Mutational analysis of a minibinder against a Leptospira ferredoxin

The binding site on this 2Fe-2S family ferredoxin from Leptospira poses a mixed chemical problem. Acidic and basic side chains lie among small nonpolar patches, so a binder has to cover hydrocarbon surface while accommodating charges of both signs. All structures and effects described here were computed, and none rests on a binding measurement.

Target sequence: MYYKKHVFVCDNVREEGERPSCGRAGSALLIAHMKKRLKELGLKDRIRIQRAGCLDRCELGPVQVSYPEGLWFSIKTEADAEAFIRNYIVSENLDSIADLLLTEEN

Starting binder, 87 residues: NEHYERIAEILAKEGVDDADDLADMLTSHVMAGMKDGKSNTRAYYEMEKGLEIMEDILVRYYGISKKKAKEIVKEVKKIVEEYLASQ

A model of the two together, with the target as the first chain:
Amino acid sequence: MYYKKHVFVCDNVREEGERPSCGRAGSALLIAHMKKRLKELGLKDRIRIQRAGCLDRCELGPVQVSYPEGLWFSIKTEADAEAFIRNYIVSENLDSIADLLLTEEN
Amino acid sequence: NEHYERIAEILAKEGVDDADDLADMLTSHVMAGMKDGKSNTRAYYEMEKGLEIMEDILVRYYGISKKKAKEIVKEVKKIVEEYLASQ
Repeated sequence: MYYKKHVFVCDNVREEGERPSCGRAGSALLIAHMKKRLKELGLKDRIRIQRAGCLDRCELGPVQVSYPEGLWFSIKTEADAEAFIRNYIVSENLDSIADLLLTEEN
Repeated sequence: NEHYERIAEILAKEGVDDADDLADMLTSHVMAGMKDGKSNTRAYYEMEKGLEIMEDILVRYYGISKKKAKEIVKEVKKIVEEYLASQ
């Protein structure tokens, strides 16, 4: 793989009053936060955060999927985004952020 | 298109290294409002929402002063208004 981890973050926008959408739920701010943190940590060349279209879990949004693990997360706040960076990207302490993980039951 | 590229250029000149991402985000909002095609009222509403997000990102994540961020967003807004008027 070109990156150690590759994260696809839903940034789709739908009209107000329609089905929820990650872009309307604030994903752009969360993407900016994560990209800034990767830059500060010197990880932009090894870890990619990439805007994506709808990932079809909009009611749980903002949602993202990370490879190579294929793990899905719901990241709703800056604190969630920071916890994701610290405990998935920098360290492998997934137990500490289990409440951000989306499971097959979702 | 030329409007998208102009927006990204303005942002890049102000030191936004992810200028394309911000331009794409604003474009996504505007296009969501253009879906109907009968009136630009929805498109202008969505433009304002996207510009608010852009201003917030410029201040919070690029360290640009609130005054300067408003100036940047005002310049970007003119380009989007040109685009919408041409539709």

In the starting model, the binder's Asp17 and Asp18, in a loop, and Asp21 and Asp24, in helix 2, formed salt bridges with the target's Lys39, Lys35 and Arg51. Further along, helix 2 lay against the target loop containing Val13 and Glu15. Helix 3 ran from the target's Glu16 and Arg24 across the helical surface around Leu29 and Ala32 to Glu78. All mutations refer to the binder, and each variant was compared with the parent, the best design at that point.

1. A32R+I57W was predicted to bind far more weakly than the starting design. In the parent, the binder's Ala32 in helix 2 rested on target Val13, and its Ile57 in helix 3 covered the target's Ala28, Leu29 and Ala32. The variant could not be placed reliably on the target. A long charged side chain or a bulky ring may have fitted these nonpolar contacts poorly, but the two effects could not be separated.

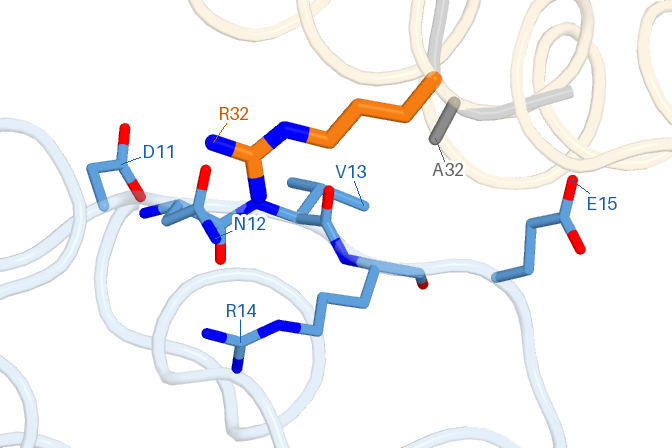
A32R, with the variant laid onto the parent's pose, showing the old side chain in gray, the new one in orange and target residues Asp11 to Glu15 in blue. Throughout, dashed lines are the polar contacts of just the one model drawn; some don't hold up in repeat predictions, and the text doesn't count them.

2. D56K left predicted binding about the same and was not retained. Lysine at this helix 3 position lay against target Leu29, as aspartate had, and binder Asp24 gained packing with target Arg51. A nonpolar neighbor offers no partner for either charge, which may explain the tolerance of the reversal here.

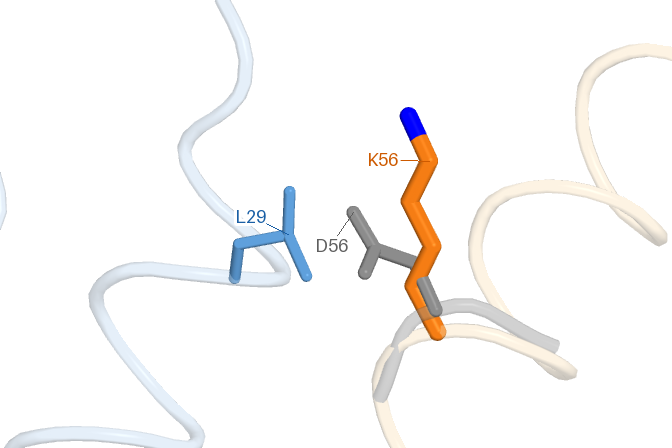
D56K beside target Leu29.

3. R60Y also made no appreciable difference to predicted binding, and the parent stood. The salt bridge from Arg60 in helix 3 to target Glu78 was lost, and the tyrosine only grazed target Lys36. Binder Tyr61 lost its hydrogen bond to Glu78 as well. Elsewhere, binder Ser28 gained a hydrogen bond to target Arg51, and Ile53 replaced Asp56 against target Leu29. The links to Glu78 were apparently either minor or compensated.

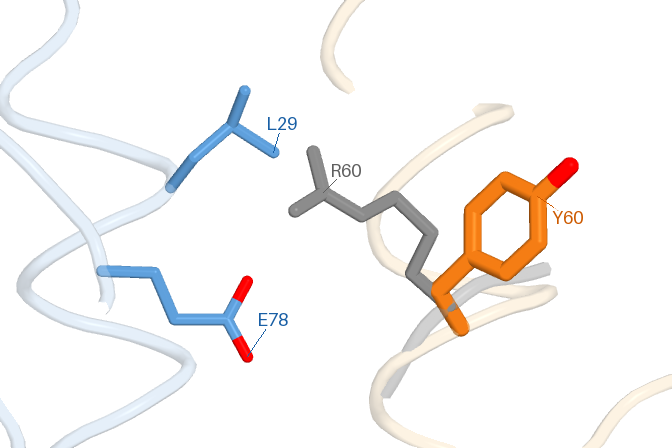
R60Y with target Leu29 and Glu78.

4. With Y61F, the binder was predicted to bind about as tightly as the parent, which was kept. Phenylalanine preserved the packing of this helix 3 residue on the target's Ala32, His33 and Lys36, but had no hydroxyl to offer Glu78. That hydrogen bond therefore appeared to contribute little.

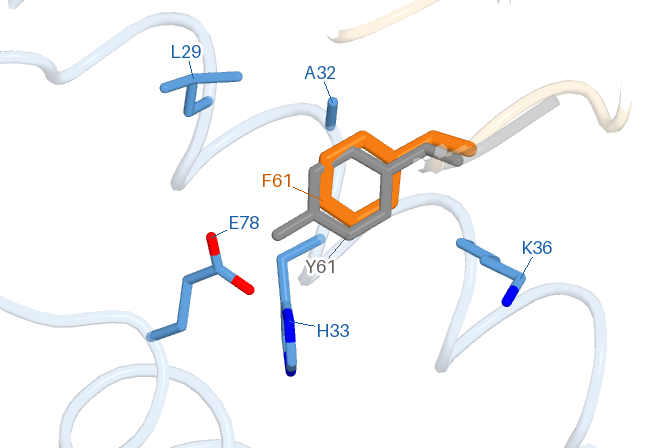
Y61F with target Leu29, Ala32, His33, Lys36 and Glu78.

5. Y61D was predicted to bind more weakly, and its position on the target was uncertain. Aspartate removed the ring that phenylalanine had preserved and would put a negative charge near target Glu78. Together, the two substitutions suggested that the ring's coverage of the target helix was the useful feature of Tyr61.

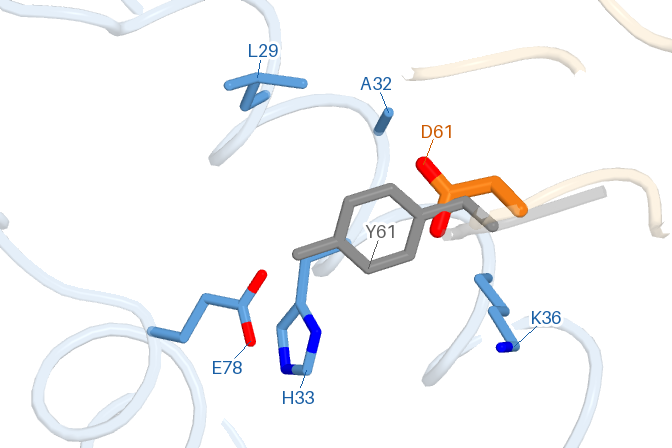
Y61D with target Leu29, Ala32, His33, Lys36 and Glu78.

6. For K35R, predicted binding was essentially unchanged, so the mutation was not carried forward. The binder's Lys35 in helix 2 had lain against target Glu15, whereas arginine only brushed target Val13. Binder Ser28 gained a hydrogen bond to target Arg51. The position seemed to accept either long basic side chain.

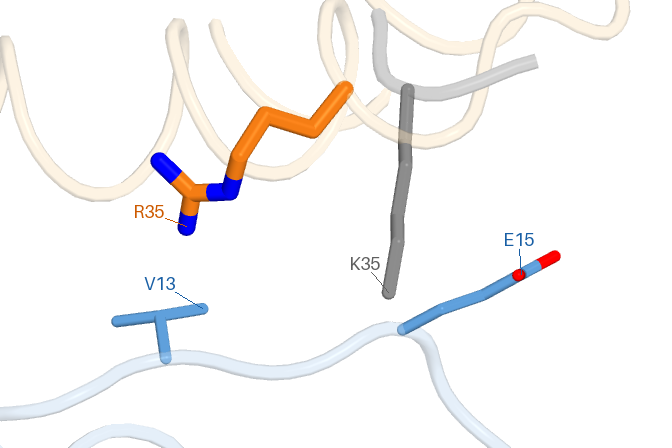
K35R beside target Val13 and Glu15.

7. D17Q+Y61Q was predicted to bind much more weakly, and no dependable binding geometry emerged. The first mutation removed the charge that had paired the binder's loop with target Lys39. The second removed the ring from the target's Ala32, His33 and Lys36. Another loss of that ring was consistent with variant 5, although the share due to each mutation was unknown.

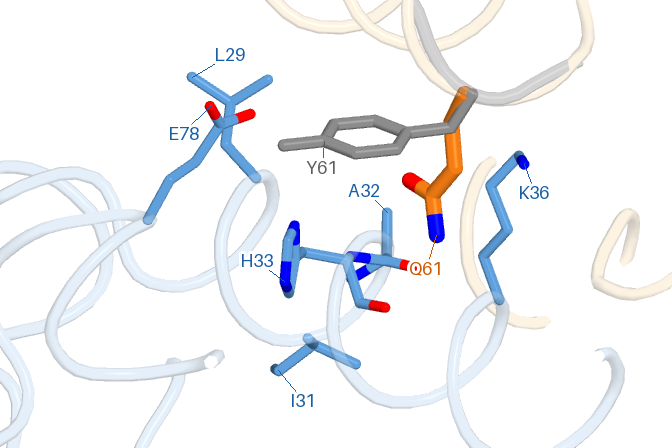
Y61Q, with the variant laid onto the parent's pose, near target Leu29, Ala32, His33, Lys36 and Glu78.

8. H29Y+A32I was predicted to bind far more tightly and became the parent. Both helix 2 positions had previously packed on target Val13. Tyr29 kept that contact and added a hydrogen bond to the backbone of target Gly23, while Ile32 extended across the target's Val13, Arg14 and Glu15. Binder Asp24 and Tyr61 also gained packing, on target Arg51 and Leu29 respectively. Fuller coverage of the target loop and a new polar anchor plausibly explained the gain, but neither mutation was tested alone.

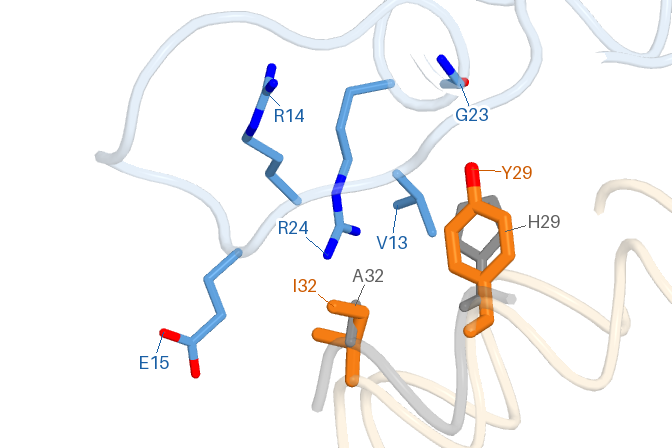
H29Y and A32I with target Val13, Arg14, Glu15, Gly23 and Arg24.

9. Predicted binding became much weaker with A23Y+E46S, and the complex could not be modelled with confidence. Binder Ala23 in helix 2 had made no persistent target contact, whereas Glu46 in helix 3 had formed a salt bridge with target Arg24. Serine could not supply that charge, and a large tyrosine may have disturbed the binder's own packing. Either or both could have been responsible.

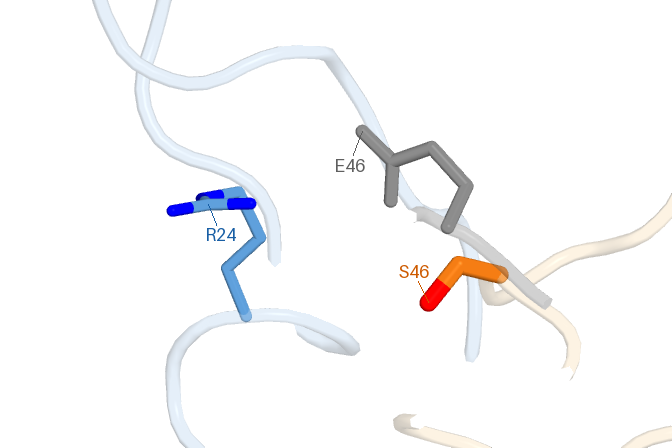
E46S beside target Arg24.

10. M25L was predicted to bind more weakly. Met25 in helix 2 had made only marginal contact with the target's Asp11, Ala28 and Arg51. Leucine packed on Ala28, and binder Asp21 gained a salt bridge to Arg51, but Tyr29 lost its hydrogen bond to the target Gly23 backbone. Branched leucine may have seated the helix less well than flexible methionine, though the mixed contact changes did not establish a cause.

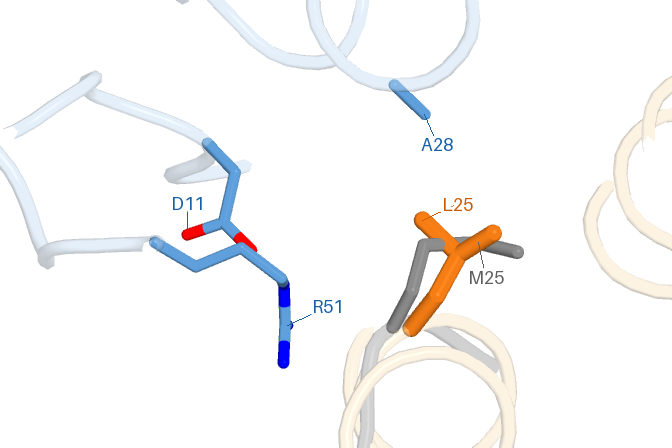
M25L with target Asp11, Ala28 and Arg51.

11. I57G also weakened predicted binding. Isoleucine had covered the target's Ala28, Leu29 and Ala32, whereas glycine scarcely reached Leu29. New contacts from binder Asp21, Met25 and Ser28 to target Arg51, Ala28 and Val13, respectively, did not make up the difference. The likely cost was lost nonpolar packing, perhaps compounded by glycine's tendency to destabilize helices.

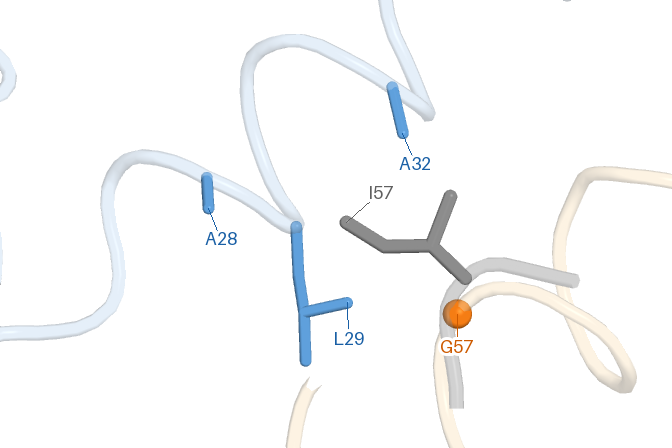
I57G facing target Ala28, Leu29 and Ala32.

12. The combination M25L+R60N was predicted to bind more weakly than the parent. Leu25 again settled on target Ala28, while Asn60 gave up the salt bridge to target Glu78 and found no lasting partner. Binder Asp21 gained a salt bridge and a backbone hydrogen bond with target Arg51. Because M25L was unfavorable alone, no separate penalty could be assigned to R60N. The Tyr29 hydrogen bond was not lost this time, so its loss was unlikely to explain the leucine effect fully.

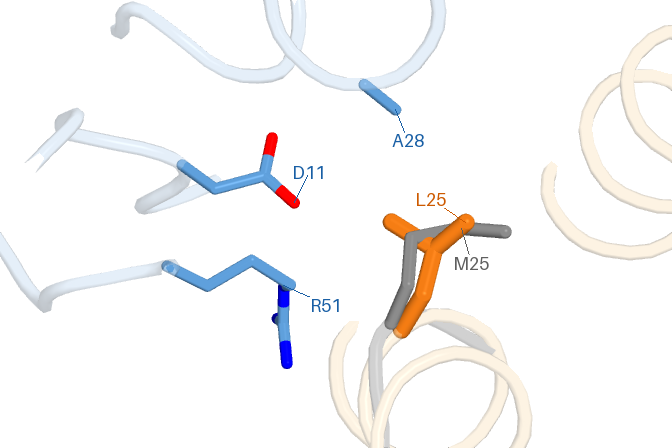
M25L, from the double mutant, with target Asp11, Ala28 and Arg51.

13. I57D was predicted to bind far more weakly, with no reliable placement on the target. Aspartate would face the target's Ala28, Leu29 and Ala32, whose side chains cannot replace the water that a carboxylate sheds on burial. This probably explained why adding a charge was worse than simply removing the side chain in variant 11.

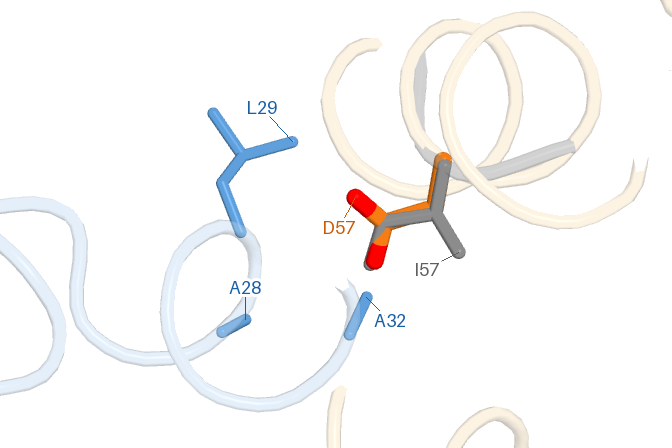
I57D, with the variant laid onto the parent's pose, facing target Ala28, Leu29 and Ala32.

14. Weaker binding was predicted for R60D. Aspartate lost the salt bridge to target Glu78 and only skimmed target Lys36. Binder Tyr61 lost its hydrogen bond to Glu78, and Asp24 its packing on target Arg51. Since R60Y had given up both Glu78 links without penalty in the starting design, a negative charge near that glutamate was a likelier cause than the missing bridge alone.

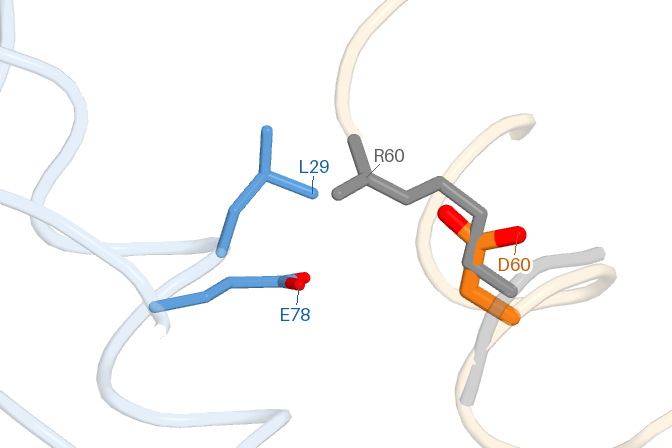
R60D with target Leu29 and Glu78.

15. M25A+Y45K was predicted to bind more weakly. Ala25 retained only faint contact with target Asp11 and Arg51, and binder Asp24 no longer packed on Arg51. In helix 3, Tyr45 had both lain against and hydrogen-bonded to target Glu16, but lysine made no stable contact despite its complementary charge. Binder Lys49 paired with Glu16 instead, while coming close to the like charge of target Arg24. The loss could not be attributed to one mutation.

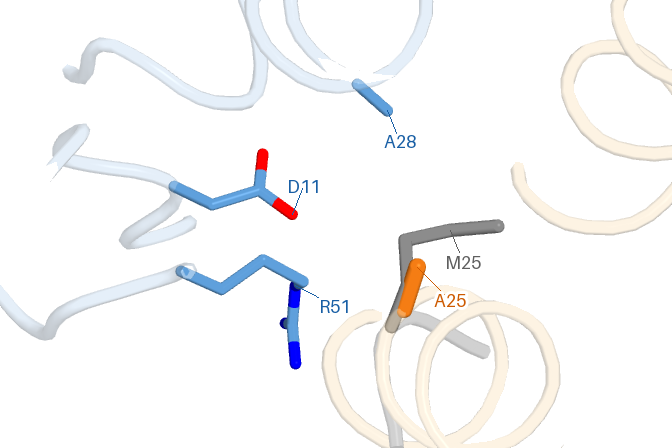
M25A with target Asp11, Ala28 and Arg51.

16. D18E+A23V was predicted to bind more tightly and replaced the parent. In the binder's loop, Asp18 had formed a salt bridge with target Lys35. The longer Glu18 kept that bridge, packed along the same lysine and reached target Lys44 for another. Val23, like the alanine before it, had no sustained target contact. The contacts pointed to the added reach of glutamate, but an indirect contribution from valine could not be excluded.

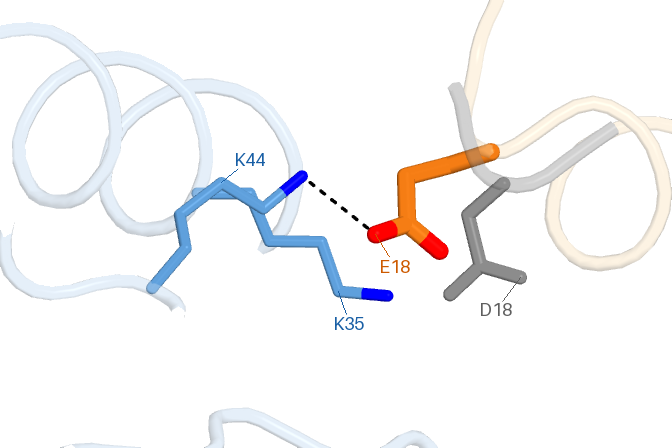
D18E with target Lys35 and Lys44.

17. For E46N+R60D, the prediction was much weaker binding. Asn46 exchanged the salt bridge to target Arg24 for hydrogen bonds to target Glu15 and Arg24. Asp60 again lost the pairing with target Glu78 and made only slight contact with Lys36. A new salt bridge from binder Arg42 to target Glu15 did not compensate. The loss exceeded that of R60D alone, suggesting that the charge at position 46 mattered, although the parents differed.

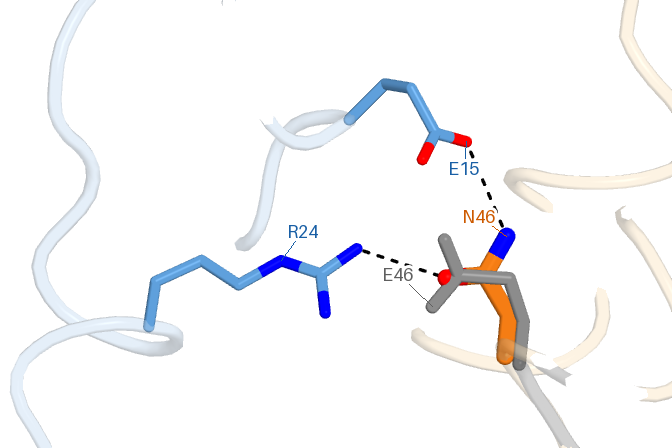
E46N with target Glu15 and Arg24.

18. D56K, now applied to the current parent, was predicted to bind more tightly and was adopted. Both aspartate and lysine made only glancing contact with target Leu29. Elsewhere, binder Arg42 gained a salt bridge to target Glu15, and Arg60 lost its bridge to target Glu78. The local contacts did not explain the gain. The contrast with variant 2 indicated that the mutation's effect depended on the rest of the binder.

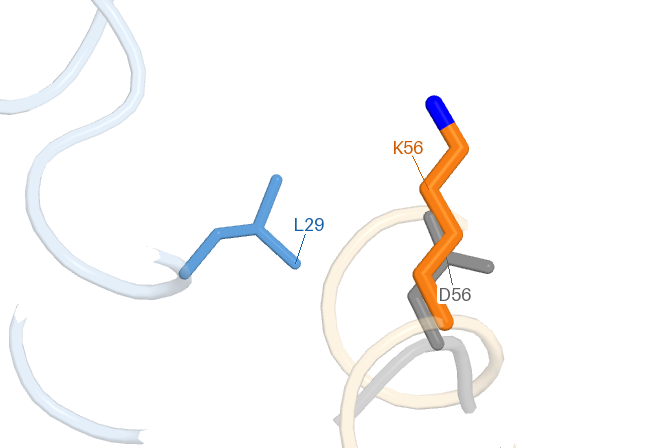
D56K, in the later parent, beside target Leu29.

19. Y45F+Y61F was predicted to bind more weakly. Phe61 kept its packing on the target's Leu29, Ala32, His33 and Lys36 without the hydrogen bond to Glu78, whereas Phe45 lost both the hydrogen bond and the packing with target Glu16. Binder Lys56 packed on Leu29, Arg60 regained Glu78 and Glu46 no longer lay close to Glu16, but Lys49 approached the like charge of target Arg24. Because Y61F had been neutral in the starting design, the Tyr45 hydroxyl was the more probable source of the loss.

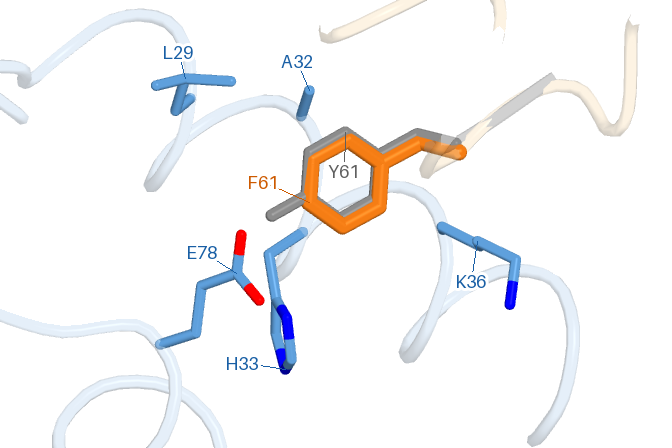
Y61F, from the double mutant, with target Leu29, Ala32, His33, Lys36 and Glu78.

The best design overall was variant 18, carrying D18E+A23V+H29Y+A32I+D56K. It was predicted to bind far more tightly than the starting design, and its interface was modelled with confidence.

Final binder sequence: NEHYERIAEILAKEGVDEADDLVDMLTSYVMIGMKDGKSNTRAYYEMEKGLEIMEKILVRYYGISKKKAKEIVKEVKKIVEEYLASQ

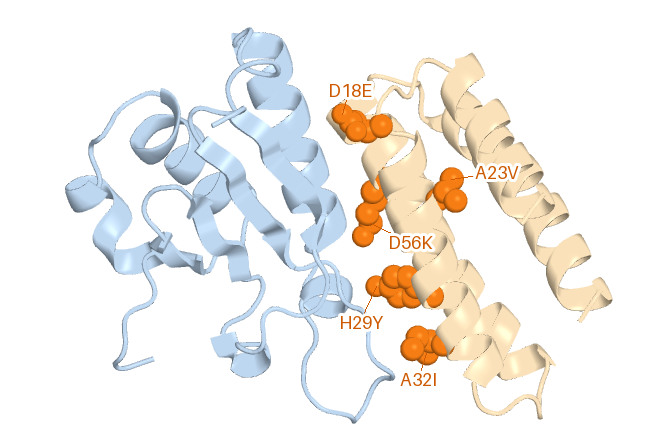
The final complex, with the target in pale blue, the binder in pale orange and side chains that differ from the start as orange spheres.

The predictions favored a binder with nonpolar coverage of two target patches. On the target's Ala28, Leu29, Ala32, His33 and Lys36, this meant isoleucine at binder position 57 and an aromatic ring at 61, whose hydroxyl appeared optional. On the loop around target Val13, it meant Tyr29 and Ile32 together, with the tyrosine also reaching the Gly23 backbone.

Around these patches, the models favored acidic binder residues at 17, 18, 21 and 24 facing the target's Lys35, Lys39, Lys44 and Arg51, with glutamate at 18 providing extra reach. They also supported keeping binder Glu46 opposite target Arg24 and Tyr45 opposite Glu16, although that evidence came from double mutants. Binder Lys35 and Arg42 paired with target Glu15 in the final model. Lysine at 56 helped only in the later background, and the salt bridge from position 60 to target Glu78 was dispensable.

The changes to avoid, according to the predictions, were glycine or aspartate at binder position 57, aspartate at 60 or 61, and leucine in place of Met25. The pairs A32R+I57W, D17Q+Y61Q and A23Y+E46S were also strongly disfavored, though their individual mutations were not tested.